The target is subunit VIb of cytochrome c oxidase from Agaricomycetes, possibly a single domain of it: MGWFSSSKPQQPDAASRSDRQKCWDSRDAYFKCLDAAGILTPGEETGARCKAENEVYEQNCAKSWIDYFNKRRVLAEQQKSVLIQADNQRHSARK

The starting binder is an antibody Fv: VH: QITLKESGPTLVKPTQTLTLTCTVSGFSLTSDYVNWIRQPPGKALEWLGVIESSGSTDYNAAFMSRLTITKDNSKNQVVLTMNNMDPVDTATYYCARSDPRSMYDAFDYWGQGTLVTVSS VL: DIQMTQSPSSLSASVGDRVTITCKASQDITDFLAWYQQKPGKAPKLLIYDGATRATGVPDRFSGSGYGTDFTFTISSLQPEDIATYFCQQYYGGTLTFGQGTKLEIK

Predicted starting complex, target first:
């Protein structure tokens, strides 16, 4: 089960850089799977789509980090959409 | 108040071993990481390595053959040892904190830096 | 290792100008990128982390944007105290690497 949190939960200790790299690699694999499926929001996939990748991601990453990474994925794409829309408006205005 | 301070400044001769001590305050070496970074005069910053809260270390491959980072948690001290110094190693050396829980490996607090001059 | 390439290497601007500095990563680093200010003879100061988040106490004229490989740092209205060298740093890879820096001067 994925977590959405509006605040950073207290963690008992910091993960090692080695454990963090495992987490980031598995996050990249899951997010790459979502990209290929055209899915922005983690957890909105249907059926078995990206299930294996999500399971590894949740296994390797602390829940609090998963909440932050998933939120940042959505925020980053929203920022891109705003920039693309502004560029399209500028190009249309030139015509 | 979080502070880090490097020992020095230091003059060493070519082939000698550099030893720098970073003394920290306002955070625990058992929870946060300390990095060493250097800056040759007028040049880019170079990350040397990190000692983690656990005592595990990672080094930049370019320096790992002659670089050792150790710490004493109870003394709030992190020690950089760099063997076989050469004039190209002349730089300002910094220690810097990273908080692996929130900013990952961004460096939110830096020492003032210490000049290390390597010359005969 | 992930290479960080900044441009321009130096620039000169007037007080009140909008200043833009770019940083390009040799591979996708998502948003694991920080921006630092370094004044002459001083230690670097963290301004921006995670691509766009301002560090505590940093004035809002400083901003960052980008994701993936292309990143932008902006000073919206240049102030005299902003004379410094600015540089990016990636923290996606295990080896941390810095851009070469951009020296900012006042005309």
């Amino acid at each position: 089960m994925g977590w959405f949190s509006s605040s950073k939960p207290q963690q008992p200790d910091a993960a090692s850089r080695s454990d963090r790299q495992k987490c980031w690699d598995s996050r990249d694999a899951y997010f790459k799977c979502l990209d290929a499926a055209g899915i922005l929001t983690p957890g909105e996939e249907t059926g078995a789509r990206c299930k294996a990748e999500n399971e590894v991601y949740e296994q390797n990453c602390a829940k609090s980090w998963i909440d932050y990474f998933n939120k940042r994925r959505v925020l980053a794409e929203q920022q891109k959409s705003v920039l693309i829309q502004a560029d399209n408006q500028r190009h249309s205005a030139r015509k | 108040q979080i502070t880090l301070k490097e020992s020095g400044p230091t003059l060493v001769k070519p082939t000698q071993t550099l030893t720098l001590t970073c003394t920290v305050s306002g955070f625990s070496l058992t929870s946060d990481y300390v990095n060493w970074i250097r800056q040759p005069p007028g040049k880019a910053l170079e990350w040397l390595g990190v000692i983690e809260s656990s005592g595990s270390t990672d080094y930049n491959a370019a320096f790992m053959s002659r670089l050792t980072i150790t710490k004493d948690n109870s003394k709030n001290q992190v020690v950089l040892t760099m063997n076989n110094m050469d004039p190209v190693d002349t730089a300002t050396y910094y220690c810097a904190r990273s908080d692996p829980r929130s900013m990952y490996d961004a460096f939110d607090y830096w020492g003032q830096g210490t000049l290390v001059t390597v010359s005969s | 290792d992930i290479q960080m390439t900044q441009s321009p290497s130096s620039l000169s601007a007037s007080v009140g100008d909008r200043v833009t500095i770019t940083c390009k990563a040799s591979q996708d680093i998502t948003d694991f990128l920080a921006w630092y200010q370094q004044k002459p003879g001083k230690a670097p100061k963290l301004l921006i982390y995670d691509g766009a988040t301002r560090a505590t106490g940093v004035p809002d004229r400083f901003s960052g944007s980008g994701y993936g490989t292309d990143f932008t740092f902006t000073i919206s209205s240049l102030q005299p105290e902003d004379i410094a060298t600015y540089f990016c740093q990636q923290y996606y890879g295990g080896t941390l690497t810095f851009g070469q820096g951009t020296k900012l001067e006042i005309k």

The site is largely helical and rich in arginine. Target R17 is surrounded by VH Y33, V50, E52, D58 and D105, while the VL loops reach target W24, D28 and R72. Binder residues are marked VH or VL, unmarked ones belong to the target, and numbering is sequential along each chain.

All structures and binding effects here are computed predictions, not measurements. Each mutant is built on and compared with the best design so far, called the reference.

## VH D105E and VL A52I

What happens when VH D105, salt-bridged to R17 and R20, lengthens to glutamate while VL A52, with no stable contact, becomes isoleucine? The mutant ranks higher and becomes the reference.

The salt bridges survive, VL I52 rests against R72, L75 and Q79, and a shifted pose brings VH M103 onto W65 and Y68. Broader packing probably helps, though neither mutation can be credited alone.

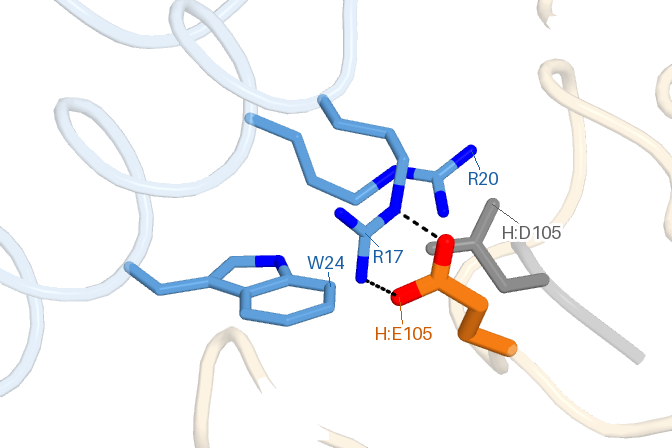
VH D105E is shown with the old side chain in gray, the new one in orange, and target R17, R20 and W24 in blue. Throughout, dashed lines are the polar contacts of just the one model drawn; a bond that most other predictions lack is treated as absent in the text.

## VH E52N and VL G93T

VH E52 lies against R17 and hydrogen-bonds to its backbone, while VL G93 has no lasting partner. How do asparagine and threonine fare in their places? They score far below the reference. No reliable pose emerges, so contacts cannot explain the drop.

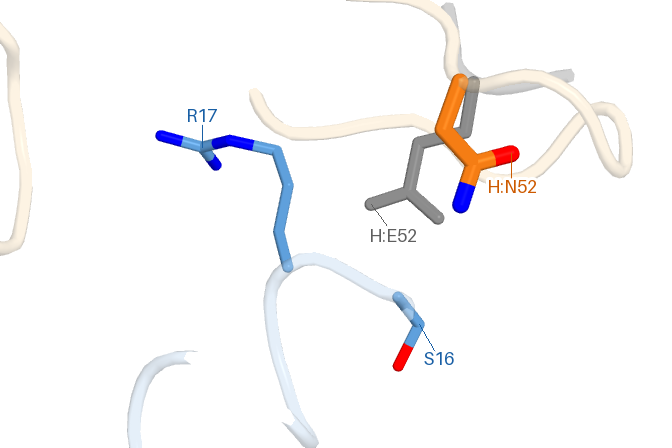
VH E52N is laid onto the reference pose beside target S16 and R17.

## VH Y33V

VH Y33 leans on R17 and hydrogen-bonds to the A15 backbone. What does valine do here? It ranks lower. The position loses its target contacts, the pose moves, and packing on Y68 and A76 is lost elsewhere. Valine is probably too short to reach this surface.

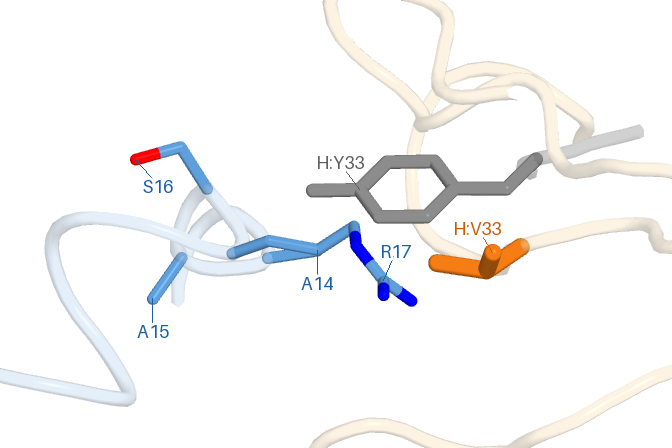
VH Y33V appears with target A14, A15, S16 and R17.

## VH E52V and VL Y91R

What if valine replaces VH E52 at the R17 backbone, and arginine replaces VL Y91, which grazes W24? The pair ranks far lower, with no trustworthy pose. Removing an acid and adding a base may suit an arginine-rich site poorly.

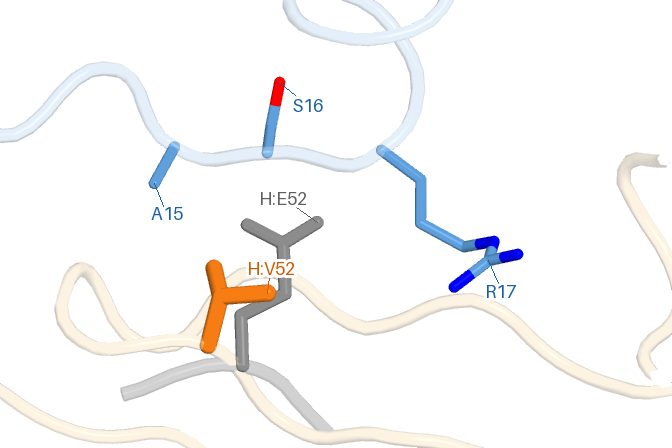
VH E52V is drawn with target A15, S16 and R17.

## VH R101N and VL G93D

VH R101 lies along D13 and A14, and VL G93 holds nothing. What comes of asparagine at the first and aspartate at the second? This mutant scores below the reference. VH N101 has no stable contact, and VL D93 only brushes Q21. Either change could be responsible.

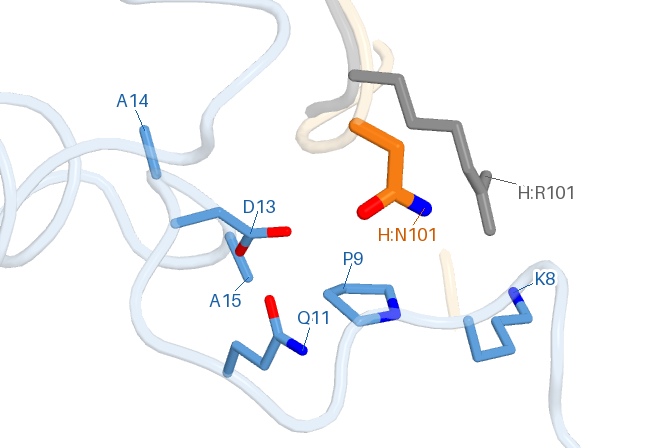
VH R101N is shown near target Q11, D13, A14 and A15.

## VH R101S

And if VH R101, against D13 and A14, changes alone to serine? The mutant ranks about level, and the reference stays. VH S101 merely skims W65, so the arginine's packing seems dispensable. That casts suspicion on VL G93D in the previous pair, although serine and asparagine need not behave alike.

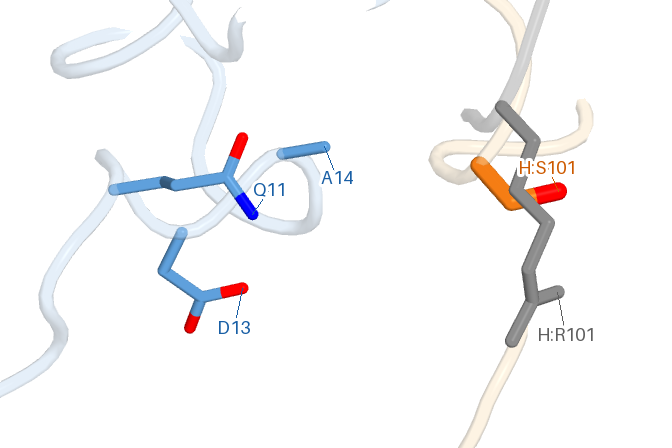
VH R101S appears alongside target Q11, D13 and A14.

## VL D50Q and VL Y92F

VL D50 hydrogen-bonds to Y68 and, through its backbone, to R72, while VL Y92 bonds to D28. How do glutamine and phenylalanine compare? Together they rank lower.

In a shifted pose, VL Q50 touches Y68 and VL F92 touches W24, but those hydrogen bonds are gone. Packing apparently does not make up for them.

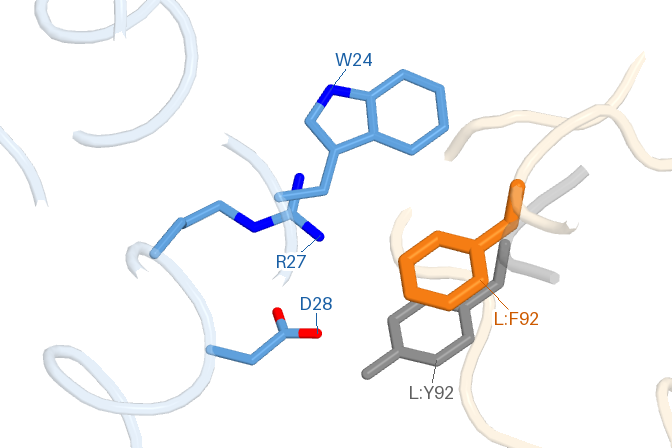
VL Y92F is drawn with target W24, R27 and D28.

## VH E52D and VL T30H

What follows when VH E52, bonded to the R17 backbone, shortens to aspartate and VL T30, bonded to R27, becomes histidine? The result scores below the reference.

VH D52 keeps its contacts, but VL H30 lets go of the target and VH E105 loses its salt bridge with R20. These polar losses are a plausible cause.

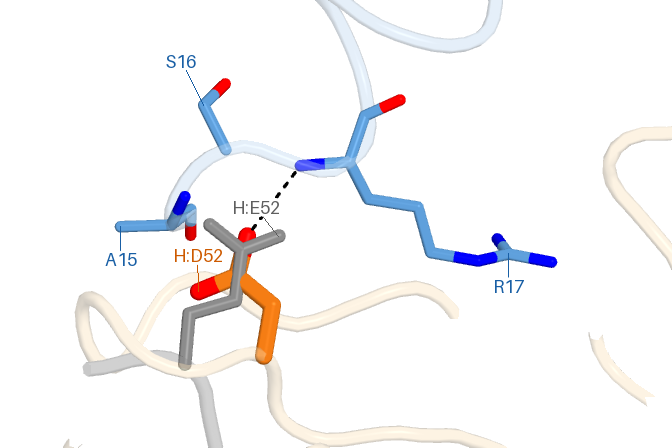
VH E52D sits beside target A15, S16 and R17.

## VH D99F and VL G94E

VH D99 just reaches R20, and the VL G94 backbone hydrogen-bonds to R17. What do phenylalanine and glutamate bring, respectively? The mutant ranks lower. VL E94 keeps the backbone bond, VH F99 finds no partner, and VL I52 leaves Q79. Losing an acid near R20 may matter, but the contacts give no clear answer.

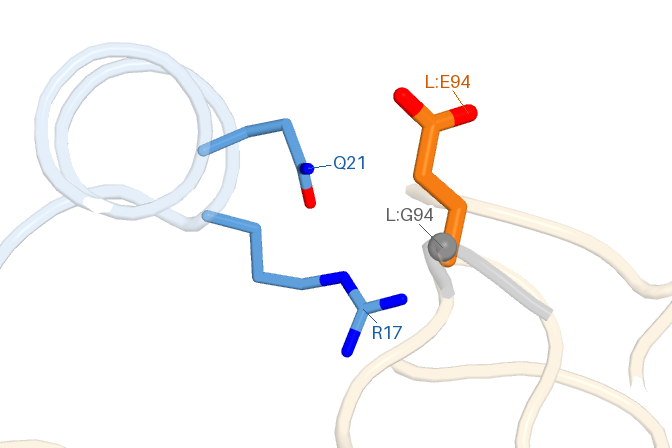
VL G94E is shown with target R17 and Q21.

## VH Y33E and VH M103P

VH Y33 contacts A15 and R17, while VH M103 rests on W65, Y68 and F69. What if they become glutamate and proline? The mutant scores above the reference and takes its place.

VH E33 forms a salt bridge with R20, which valine could not offer. VH P103 keeps the aromatic packing and adds a backbone hydrogen bond to W24, and the backbones of VH P100 and VH R101 now bond to A15 and W65. Proline may steady CDR-H3 in a fitting shape, though its effect cannot be separated from the new charge.

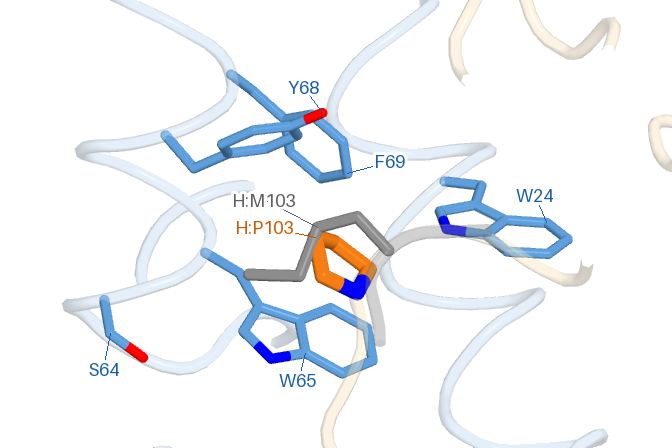
VH M103P appears among target W24, W65, Y68 and F69.

## VL D50G

VL D50 now has a salt bridge with R72 as well as its hydrogen bond to Y68. How does glycine fare? It ranks lower. At this position only the backbone bond to R72 remains, which suggests that the acidic side chain earns its place.

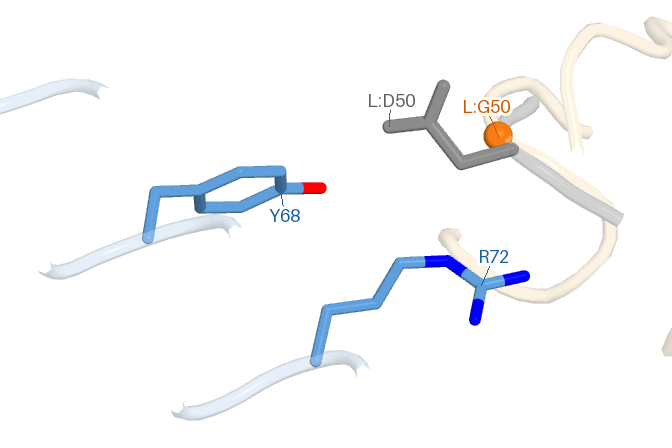
VL D50G is drawn beside target Y68 and R72.

## VL T30S

VL T30 hydrogen-bonds to R27. Does trimming it to serine matter? The mutant ranks higher and is carried forward as the reference.

VL S30 bonds to D28 instead, the backbones of VH D99 and VH P100 engage R20, and VL I52 returns to R72. Dropping the methyl group may free the hydroxyl to turn and let the wider interface settle.

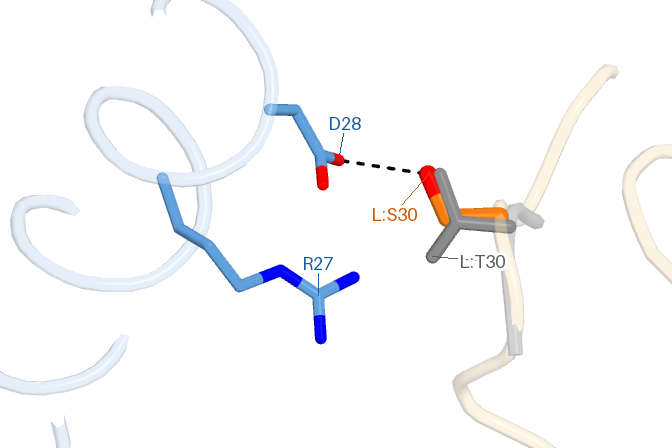
VL T30S is shown next to target R27 and D28.

## VH Y104F

VH Y104 only grazes R20 and W24 in this reference. What does phenylalanine change? The mutant scores about the same and is not kept. VH F104 meets Y68, and VL T53 gains a hydrogen bond to it. The lost hydroxyl seems unimportant, and the new contacts bring no clear benefit.

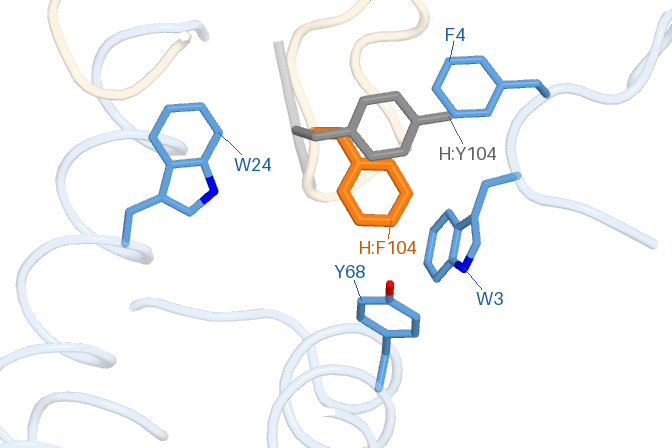
VH Y104F appears with target W3, F4, W24 and Y68.

## VH P100L and VL D31E

VH P100 touches A14 and makes backbone bonds to A15 and R20, while VL D31 pairs with R27 and R72. What about leucine and glutamate there? They score far below the reference.

VH L100 lies along A15, S16 and R17 without those bonds. VL E31 keeps its salt bridges but approaches the like-charged D28, and VL D50 loses its bridge to R72. A looser loop and charge repulsion could both contribute.

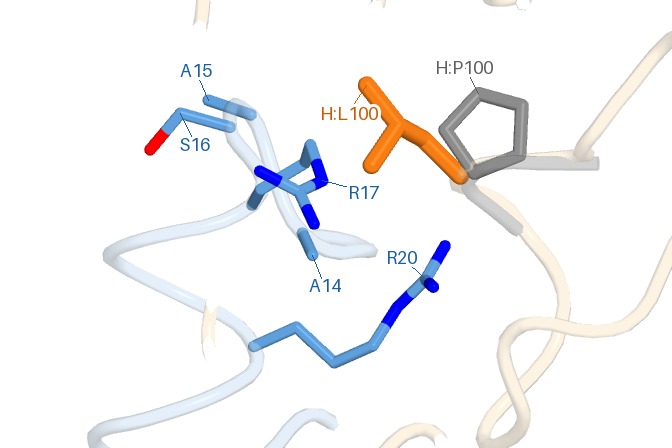
VH P100L is drawn with target A14, A15, S16, R17 and R20.

## VH D99Y and VH Y104K

What if VH D99, whose backbone bonds to R20, becomes tyrosine, and VH Y104, at the edge of R20 and W24, becomes lysine? This mutant ranks far lower.

Neither new residue holds the target, and VH P100 loses its backbone bonds. A more positive CDR-H3 may sit badly near R20, or the loop may change shape.

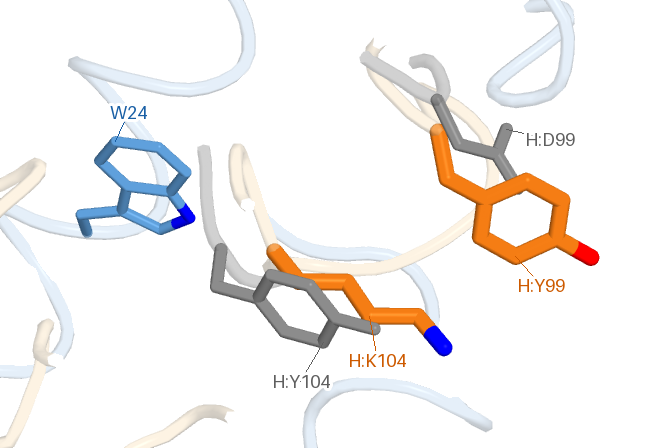
VH Y104K and VH D99Y are shown with target W24.

## VH P103N and VL T53D

VH P103 bonds to W24 and nestles against W65, Y68 and F69, while VL T53 brushes Y68 and R72. How do asparagine and aspartate do in their places? The pair scores far below the reference.

VH N103 still bonds to W24 but leaves Y68. VL D53 gains a hydrogen bond to Y68 and a salt bridge with R72, while VL D50 loses its own bridge. The likely trade is one salt bridge for another, at the cost of a flexible, polar residue in an aromatic patch.

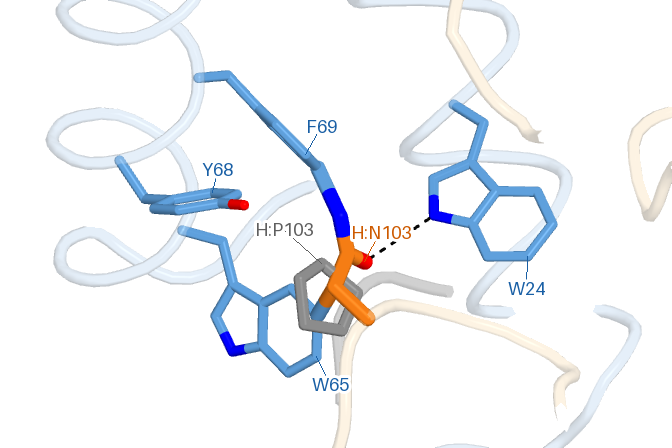
VH P103N sits among target W24, W65, Y68 and F69.

## The best design

The best design carries VH Y33E, M103P and D105E with VL T30S and A52I: VH: QITLKESGPTLVKPTQTLTLTCTVSGFSLTSDEVNWIRQPPGKALEWLGVIESSGSTDYNAAFMSRLTITKDNSKNQVVLTMNNMDPVDTATYYCARSDPRSPYEAFDYWGQGTLVTVSS VL: DIQMTQSPSSLSASVGDRVTITCKASQDISDFLAWYQQKPGKAPKLLIYDGITRATGVPDRFSGSGYGTDFTFTISSLQPEDIATYFCQQYYGGTLTFGQGTKLEIK

It ranks far higher than the starting Fv, and its interface is predicted with moderate confidence.

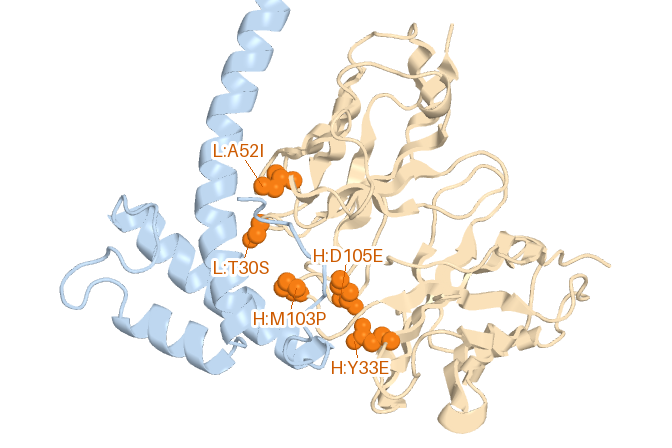
The final complex shows the target in pale blue, the binder in pale orange, and side chains changed from the start as orange spheres.

## What this target wants

The predictions favor well-placed acids facing the target's arginines: VH E52, D58 and E105 around R17 and R20, and VL D31 and D50 around R27 and R72. VH E33 fits that pattern, although its salt bridge is not among the final contacts.

They also favor prolines at VH 100 and 103, where CDR-H3 makes backbone hydrogen bonds and meets W65, Y68 and F69. VL F32 and Y91 cover W24, hydrophobic VL I52 lies against R72 and A76, and a small hydroxyl side chain suits VL 30, the only gain traced to a single mutation.

The predictions disfavor valine at VH 33 and stripping the acid from VL 50. With less certainty, since these mutations come in pairs, they also argue against added positive charge, replacing VH E52 or either proline, and aromatic bulk at VH 99.